Target, a PIN family toxin from an Acidobacteriota toxin-antitoxin system: MAEPIKIVIDTNVLVAAFRSSRGAANRLLMDIDDPQFEVAVSIPLLFEYEEVLKRPEMCEFISHKEVDTAIEDIRSIARKYEIFFLWRILASDPDDAFILELAVRSKAEYIITYNPKDFASAASFDIKLISPRDFLDLIKQK

Starting binder, a two-helix minibinder of 69 residues: EPTVEELEEPIKIYKRMIKRLKEQIEELKGDPESEAPYKFWKEMLPELEEELKKIEEALEEEKREERRR

Computed backbone of the complex, before any changes:
């Protein structure tokens, strides 16, 4: 069996996906059940997605009800991981702790992000950082 | 392997998340327009509590190991 590419999606990618229906982030979200890749989530990450997408500045792009639907859809297609030893990653770089810990725990190949500097320590775990556009280009060549 | 100190911070974070999630579930309760998110988060709560329990058990095991050293 071919193994899907394991990815973690940074919250800023979901923000971008709802701010514009024409961008790569939106296309990635629309294709989130593509069997070429497998999205990893954790309960802390799902909770962060909800909090950020429900901020007042997001209301002109997505309603709270639409956020609820999106979170439920992501959970239904993603693989959930329990994140342990959060302390080690948090102590190193607490601002990126949940996403990086999830990527380590799930053995993700990529974190999909617009802010790669948030995950500078990812390289020490053999985790690559990639934009939504570059990721879509990568899986299209296959 | 985690030390006692390495395990205490995740426990704090999880307890804070669980508190906020319980408050959210209570706010969603009884609102017919919130039935789907209410059910979703109500199902997530015991999973998050089980994750905390595993971390707490790891902490207690590490404390026993430190005493044997």
């Amino acid at each position: 069996m071919a193994e899907p590419i394991k990815i973690v999606i940074d919250t800023n990618v979901l923000v971008a996906a709802f701010r514009s229906s024409r961008g790569a982030a939106n296309r990635l979200l629309m294709d989130i059940d593509d069997p070429q890749f497998e999205v990893a989530v954790s309960i802390p990450l799902l909770f962060e997605y909800e909090e950020v997408l429900k901020r007042p500045e997001m209301c002109e792009f997505i309603s709270h009800k639409e956020v609820d639907t999106a979170i439920e859809d992501i959970r239904s297609i993603a693989r959930k991981y329990e994140i342990f030893f959060l302390w080690r990653i948090l102590a190193s770089d607490p601002d990126d702790a949940f996403i990086l810990e999830l990527a380590v725990r799930s053995k993700a190949e990529y974190i999909i992000t617009y802010n790669p500097k948030d995950f500078a320590s990812a390289a020490s775990f053999d985790i690559k950082l990639i934009s939504p556009r570059d990721f879509l280009d990568l899986i299209k060549q296959k | 392997e985690p030390t006692v100190e390495e395990l205490e911070e995740p426990i704090k974070i999880y307890k804070r998340m669980i508190k906020r999630l319980k408050e959210q579930i209570e706010e969603l309760k009884g609102d017919p327009e919130s039935e789907a998110p209410y059910k979703f988060w109500k199902e997530m709560l015991p999973e998050l509590e089980e994750e905390l329990k595993k971390i707490e058990e790891a902490l207690e095991e590490e404390k026993r190991e430190e005493r044997r050293r």

The site on the target combines a greasy helical patch (Ile43, Pro44, Leu46, Phe47), a largely charged helix running from His64 to Arg75, and a loop carrying Lys80, Glu82, Phe84 and Phe85. All structures and binding changes here are computed, and none has been confirmed by measurement. Mutations always refer to the binder.

What do Glu5Met and Ile55Thr do to the starting design? Predicted affinity is lower, so both are dropped. Position 5 has no steady contact either way. Ile55 rests against the target's Phe84, which the smaller, more polar threonine only grazes. Binder residues Glu6 and Pro10 also leave the target's Trp87, so lost packing is a plausible cause.

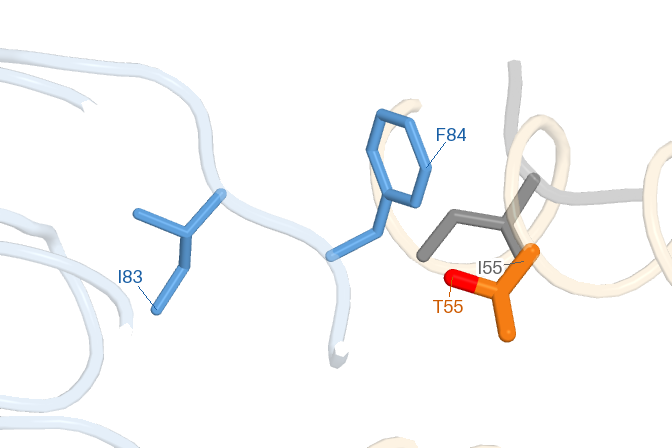
Ile55Thr beside the target's Ile83 and Phe84, with the old side chain gray, the new one orange and target residues blue. Throughout, dashed lines are the polar contacts of just the one model drawn; the text counts only contacts that most of the models share.

How about Met17Tyr, Leu28Tyr, Pro37Leu and Leu48Ala together? Predicted affinity is higher, making this the best design so far. On the first helix, Tyr17 spreads its ring across the target's Ile43, Pro44 and Phe47, where methionine reached only Pro44. Tyr28 hydrogen-bonds to the target's Asp68 from a previously idle position. On the second helix, Leu37 adds the target's Lys65 and Glu72 to proline's contact with Asp68, while Ala48 largely gives up Ile43. Broader coverage probably helps, but the whole binder shifts too, and no single mutation can take the credit.

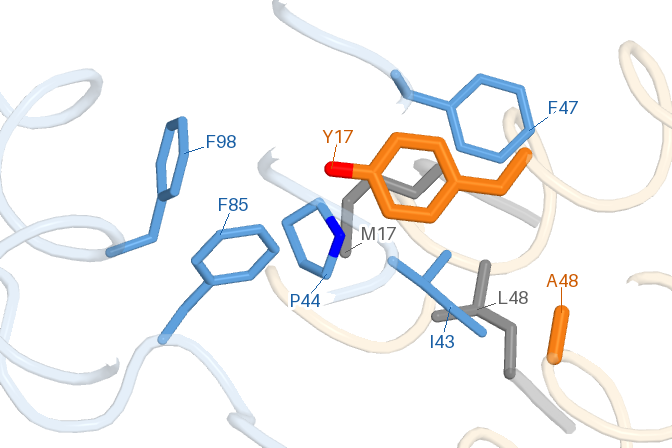
Met17Tyr and Leu48Ala near the target's Ile43, Pro44 and Phe47.

Can this new design take Glu6Arg, Arg20Lys, Asp31Glu and Leu37Glu? Predicted affinity is much lower, and the variant has no reliable placement, so any explanation rests on the old contacts. Leu37 lay against the target's Asp68 and Glu72, which could repel a glutamate. Arg6 may likewise put a positive charge near the target's Arg88. Arg20 had a salt bridge to the target's Glu50, while Asp31 hardly made contact.

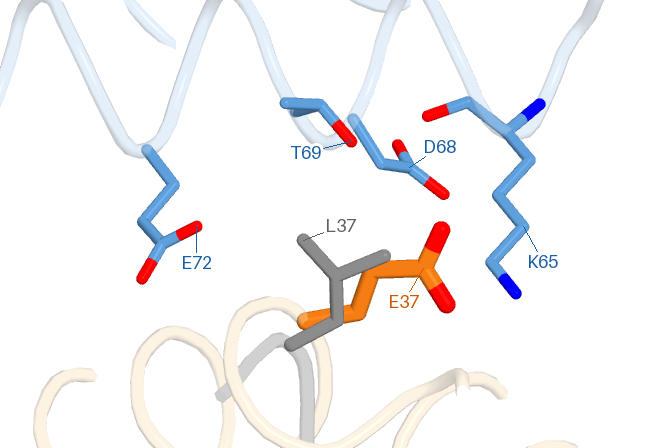
Leu37Glu laid onto the earlier pose, with the target's Lys65, Asp68 and Glu72.

What happens with Gln24Trp and Glu47Gln? Predicted affinity drops sharply, and the binding mode becomes uncertain. Gln24 hydrogen-bonded to the target's Asp68, and the binder's Glu47 formed a salt bridge with the target's Arg75. Tryptophan may be too bulky for the first spot, and neutral glutamine cannot supply the charge at the second.

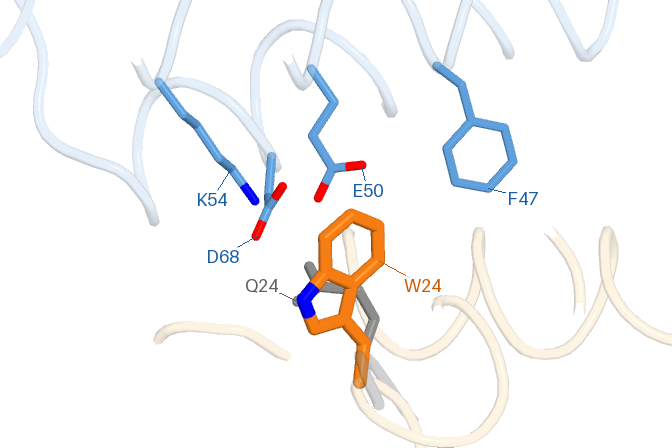
Gln24Trp laid onto the earlier pose, near the target's Phe47, Glu50 and Asp68.

And Leu37Met with Glu51Asp? This pair has much lower predicted affinity. Met37 trades the target's Lys65 and Glu72 for its Glu50 and Ile71. Shortening the binder's Glu51 costs a salt bridge to the target's Lys80 and packing on Ile43 and Phe84, yet leaves a negative charge near Glu82. Aspartate seems to keep the repulsion without the reach.

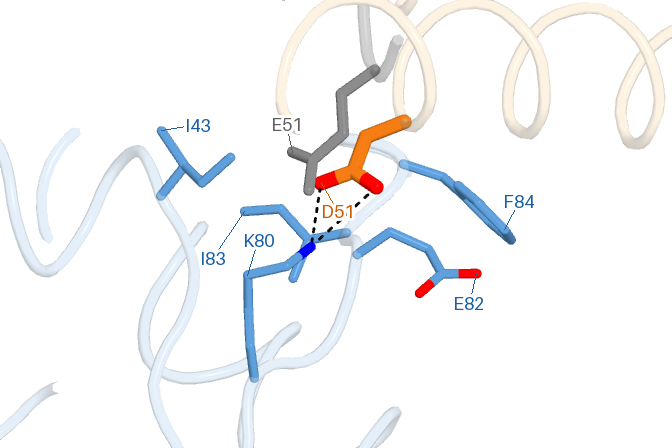
Glu51Asp near the target's Ile43, Lys80, Glu82 and Phe84.

Do Glu5Asp and Leu21Trp make a difference? They give a lower predicted affinity. Position 5 loses only a faint touch on the target's Arg88. Trp21 keeps leucine's contact with the target's Phe47 and adds a hydrogen bond to its Glu50. However, the binder's Tyr17 loses the target's Ile43, and Leu37 loses its Glu72, so the large ring may be unsettling nearby packing.

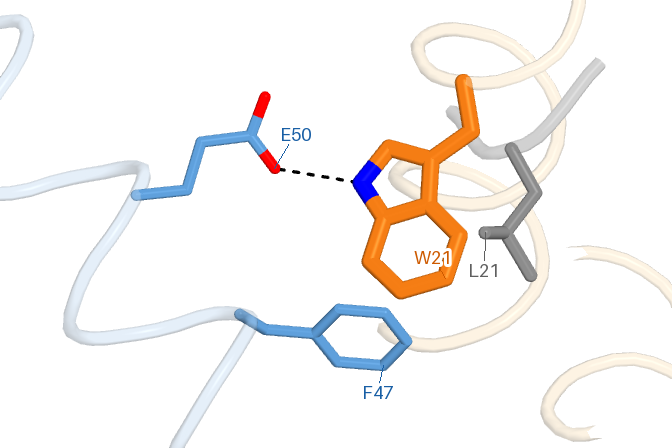
Leu21Trp beside the target's Phe47 and Glu50.

What about Glu6Asp, Gln24Trp, Tyr28Lys and Trp41His? Predicted affinity is far lower, with no trustworthy model of the complex. Glu6 had a backbone hydrogen bond with the target's Arg88. The other three all met the target's Asp68, and Trp41 also covered its Phe47. Lysine might look suited to an aspartate, but replacing two large rings probably removes too much packing.

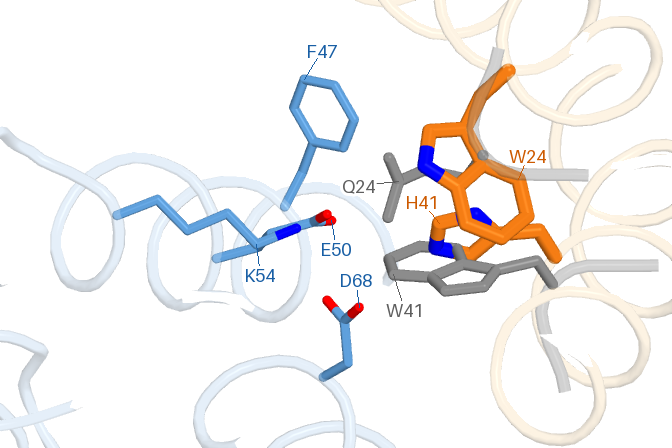
Trp41His and Gln24Trp near the target's Phe47, Glu50 and Asp68.

How do Phe40Tyr and Ile55Lys fare? The binder is no longer placed with confidence, and predicted affinity is much lower. Phe40 sat against the target's Ile71, Glu72 and Arg75, where an added hydroxyl may lack room or a partner. Lys55 puts a charge where isoleucine met the target's Phe84. Either could be responsible.

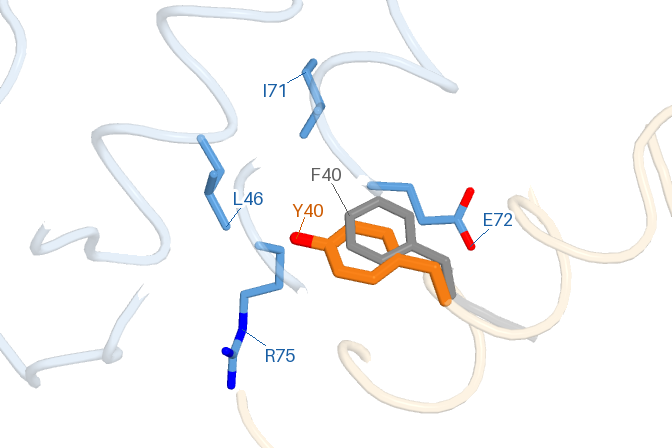
Phe40Tyr laid onto the earlier pose, with the target's Ile71, Glu72 and Arg75.

Is there an effect from Ile13Met and Ala48Met? Predicted affinity falls a long way, and no dependable pose emerges. Ile13 packed against the target's Phe85, and Ala48 just brushed its Ile43. Both replacements are hydrophobic and might have suited those partners, so the contacts do not explain this result.

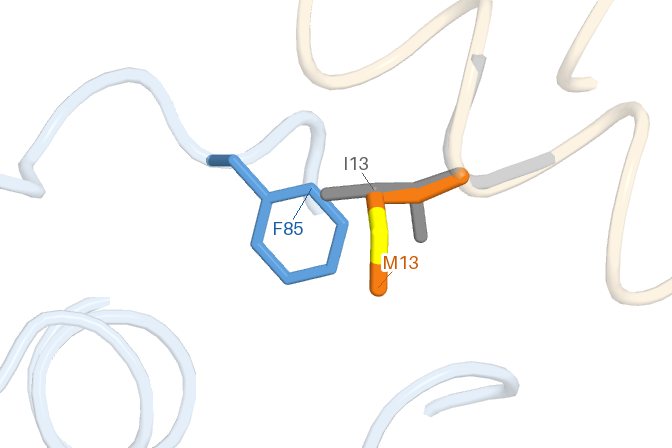
Ile13Met laid onto the earlier pose, beside the target's Phe85.

Where do Trp41Gln and Glu51Tyr lead? They lead to much lower predicted affinity and an unresolved binding mode. Glutamine has far less surface than tryptophan to offer the target's Phe47 and Asp68. Tyrosine relieves the repulsion from the target's Glu82 but cannot form the salt bridge to its Lys80, which may matter more.

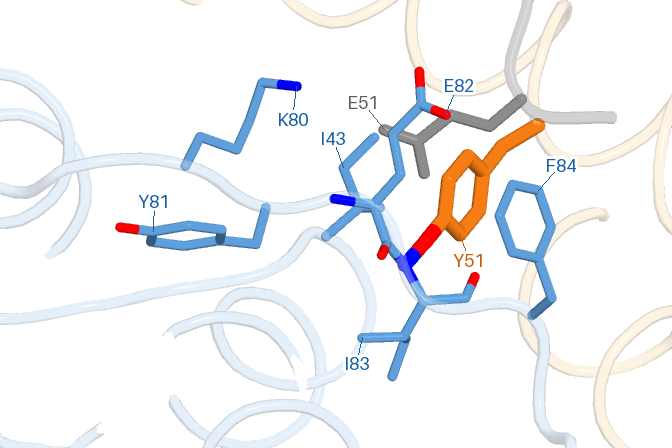
Glu51Tyr near the target's Ile43, Lys80, Glu82 and Phe84.

What comes of Pro2Met, Glu6Gln, Leu37Val and Ala48Met? Predicted affinity is again far lower. Met2 stays on the target's Leu86, but Gln6 loses the bond to its Arg88. The shorter Val37 keeps only the target's Asp68, letting go of Lys65 and Glu72. Met48 gains packing on the target's Ile43 and Phe47 while the binder's Tyr17 loses Ile43, hinting that the two compete for space.

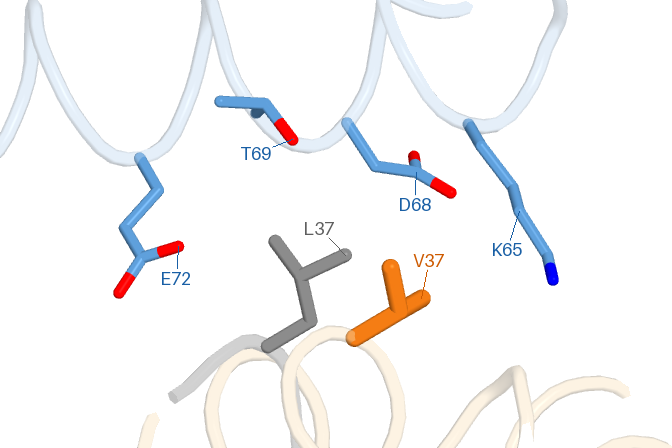
Leu37Val near the target's Lys65, Asp68 and Glu72.

What do Pro10Leu and Gln24Met bring? Predicted affinity rises, and both are kept in the best design so far. Leu10 meets the same target residues as proline did, Phe84 and Phe85, but leucine generally suits a helix better. Met24 exchanges a hydrogen bond to the target's Asp68 for packing on its Phe47. The binder's Tyr14 also loses a hydrogen bond to the target's Ile83 backbone, so neither bond appears essential.

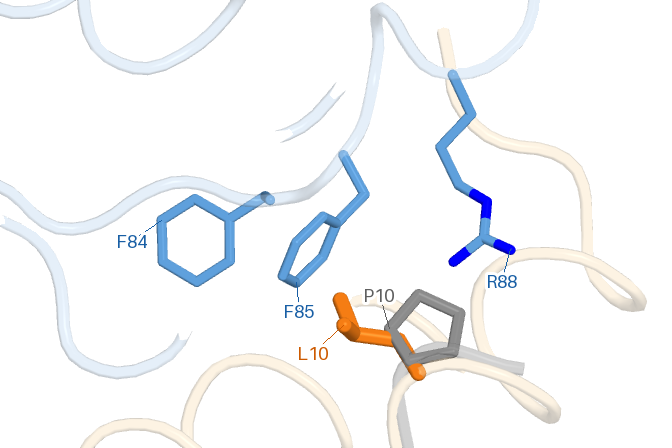
Pro10Leu beside the target's Phe84, Phe85 and Arg88.

How does that design respond to Tyr17Gln, Leu21Ile, Trp41Tyr and Ile55Val? Its predicted affinity goes down. Gln17 keeps the target's Pro44 and Phe47 but loses Ile43, and Val55 slips off the target's Phe84. Ile21 still meets the target's Phe47, and Tyr41 adds a hydrogen bond to its Asp68. That bond apparently does not make up for the lost hydrophobic contact.

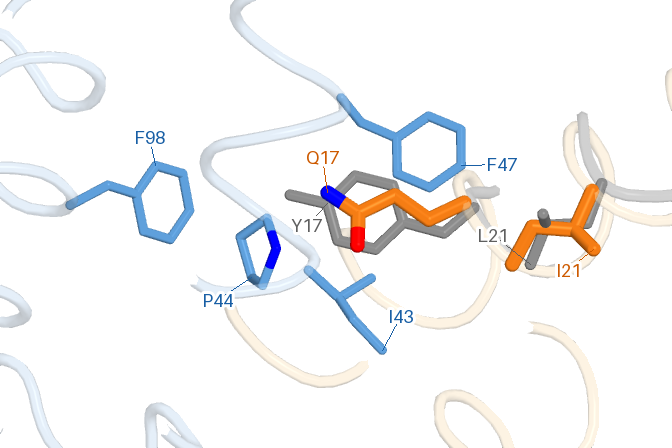
Tyr17Gln and Leu21Ile near the target's Ile43, Pro44 and Phe47.

What about Tyr28Leu with Met44Gln? Predicted affinity is much lower, and the pose cannot be trusted. Leucine cannot make tyrosine's hydrogen bond to the target's Asp68. The binder's Met44 only skimmed the target's Leu46 and Phe47, but a polar amide may still sit poorly beside such greasy residues.

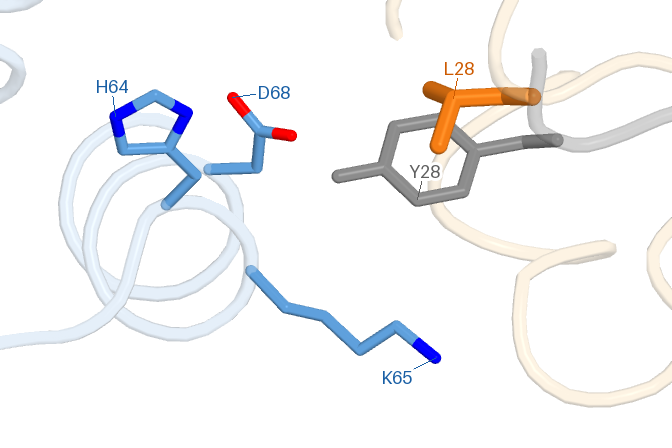
Tyr28Leu near the target's His64, Lys65 and Asp68.

And Leu10Tyr with Phe40Asp? A steep fall in predicted affinity follows, with no convincing placement. Tyr10 may crowd the target's Phe84 and Phe85, where leucine fitted. The likelier problem is Asp40, which removes the ring from the target's Ile71, Glu72 and Arg75 and brings a negative charge toward Glu72.

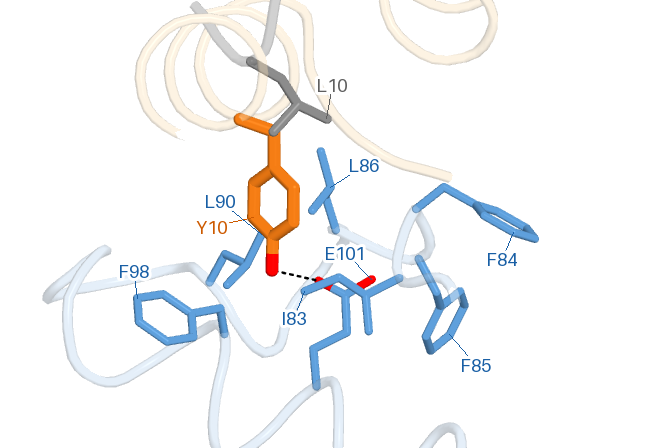
Leu10Tyr near the target's Phe84, Phe85 and Phe98.

What changes with Leu21Ala and Ala36Lys? Predicted affinity is higher, and this becomes the best design so far. Ala36 scarcely reached the target's Glu72, whereas lysine lies along it and forms a salt bridge, although the binder's Leu37 loses that contact. Ala21 mostly withdraws from the target's Phe47. Meanwhile, the binder's Arg20 and Trp41 gain packing on the target's Glu50, and Tyr14 on its Ile43. The charge pair is an appealing explanation, but the smaller residue may also let the helices settle.

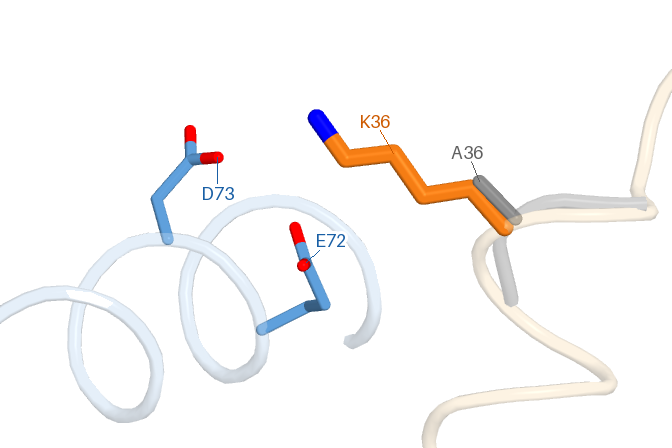
Ala36Lys beside the target's Glu72 and Asp73.

What is the effect of Glu6Asp and Tyr17His? Predicted affinity is lower, so neither is kept. Asp6 turns a faint contact with the target's Arg88 into a salt bridge. But His17, like glutamine before it, holds the target's Pro44 and Phe47 without reaching Ile43, and the binder's Tyr14 loses Ile43 as well. Covering that patch seems to count for more than the new charge pair.

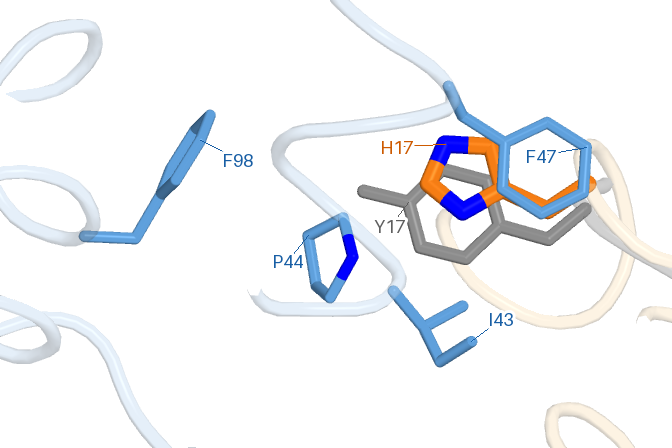
Tyr17His near the target's Ile43, Pro44 and Phe47.

The best design overall carries Pro10Leu, Met17Tyr, Leu21Ala, Gln24Met, Leu28Tyr, Ala36Lys, Pro37Leu and Leu48Ala. Its predicted affinity is far higher than the starting design's, and its interface is modelled with confidence.

Final binder: EPTVEELEELIKIYKRYIKRAKEMIEEYKGDPESEKLYKFWKEMLPEAEEELKKIEEALEEEKREERRR

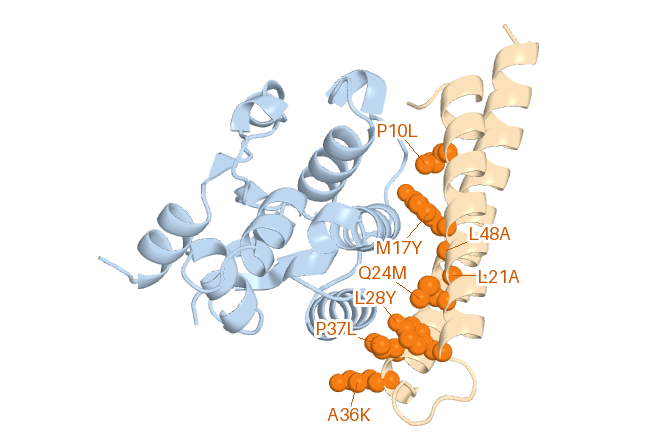
The final complex, with the target pale blue, the binder pale orange and side chains that differ from the start as orange spheres.

So what does this target want? Since mutations always came in groups, preferences at single positions are inferences. The predictions favor broad cover of the target's Ile43, Pro44 and Phe47, supplied by the binder's Tyr14, Tyr17, Trp41 and Met44, plus a leucine at binder position 10 against the target's Phe85. Along the target's charged helix, they favor tyrosine at binder position 28 to hydrogen-bond with Asp68, leucine at 37 and phenylalanine at 40. Charges work best in pairs, with the binder's Arg20, Lys36, Glu47 and Glu51 meeting the target's Glu50, Glu72, Arg75 and Lys80, respectively.

The predictions argue against acidic residues at binder positions 37 and 40, smaller side chains at 17, 41, 51 and 55, and tryptophan at 21 or 24. Above all, they discourage giving up hydrophobic packing around the target's Ile43 for an extra hydrogen bond or salt bridge elsewhere.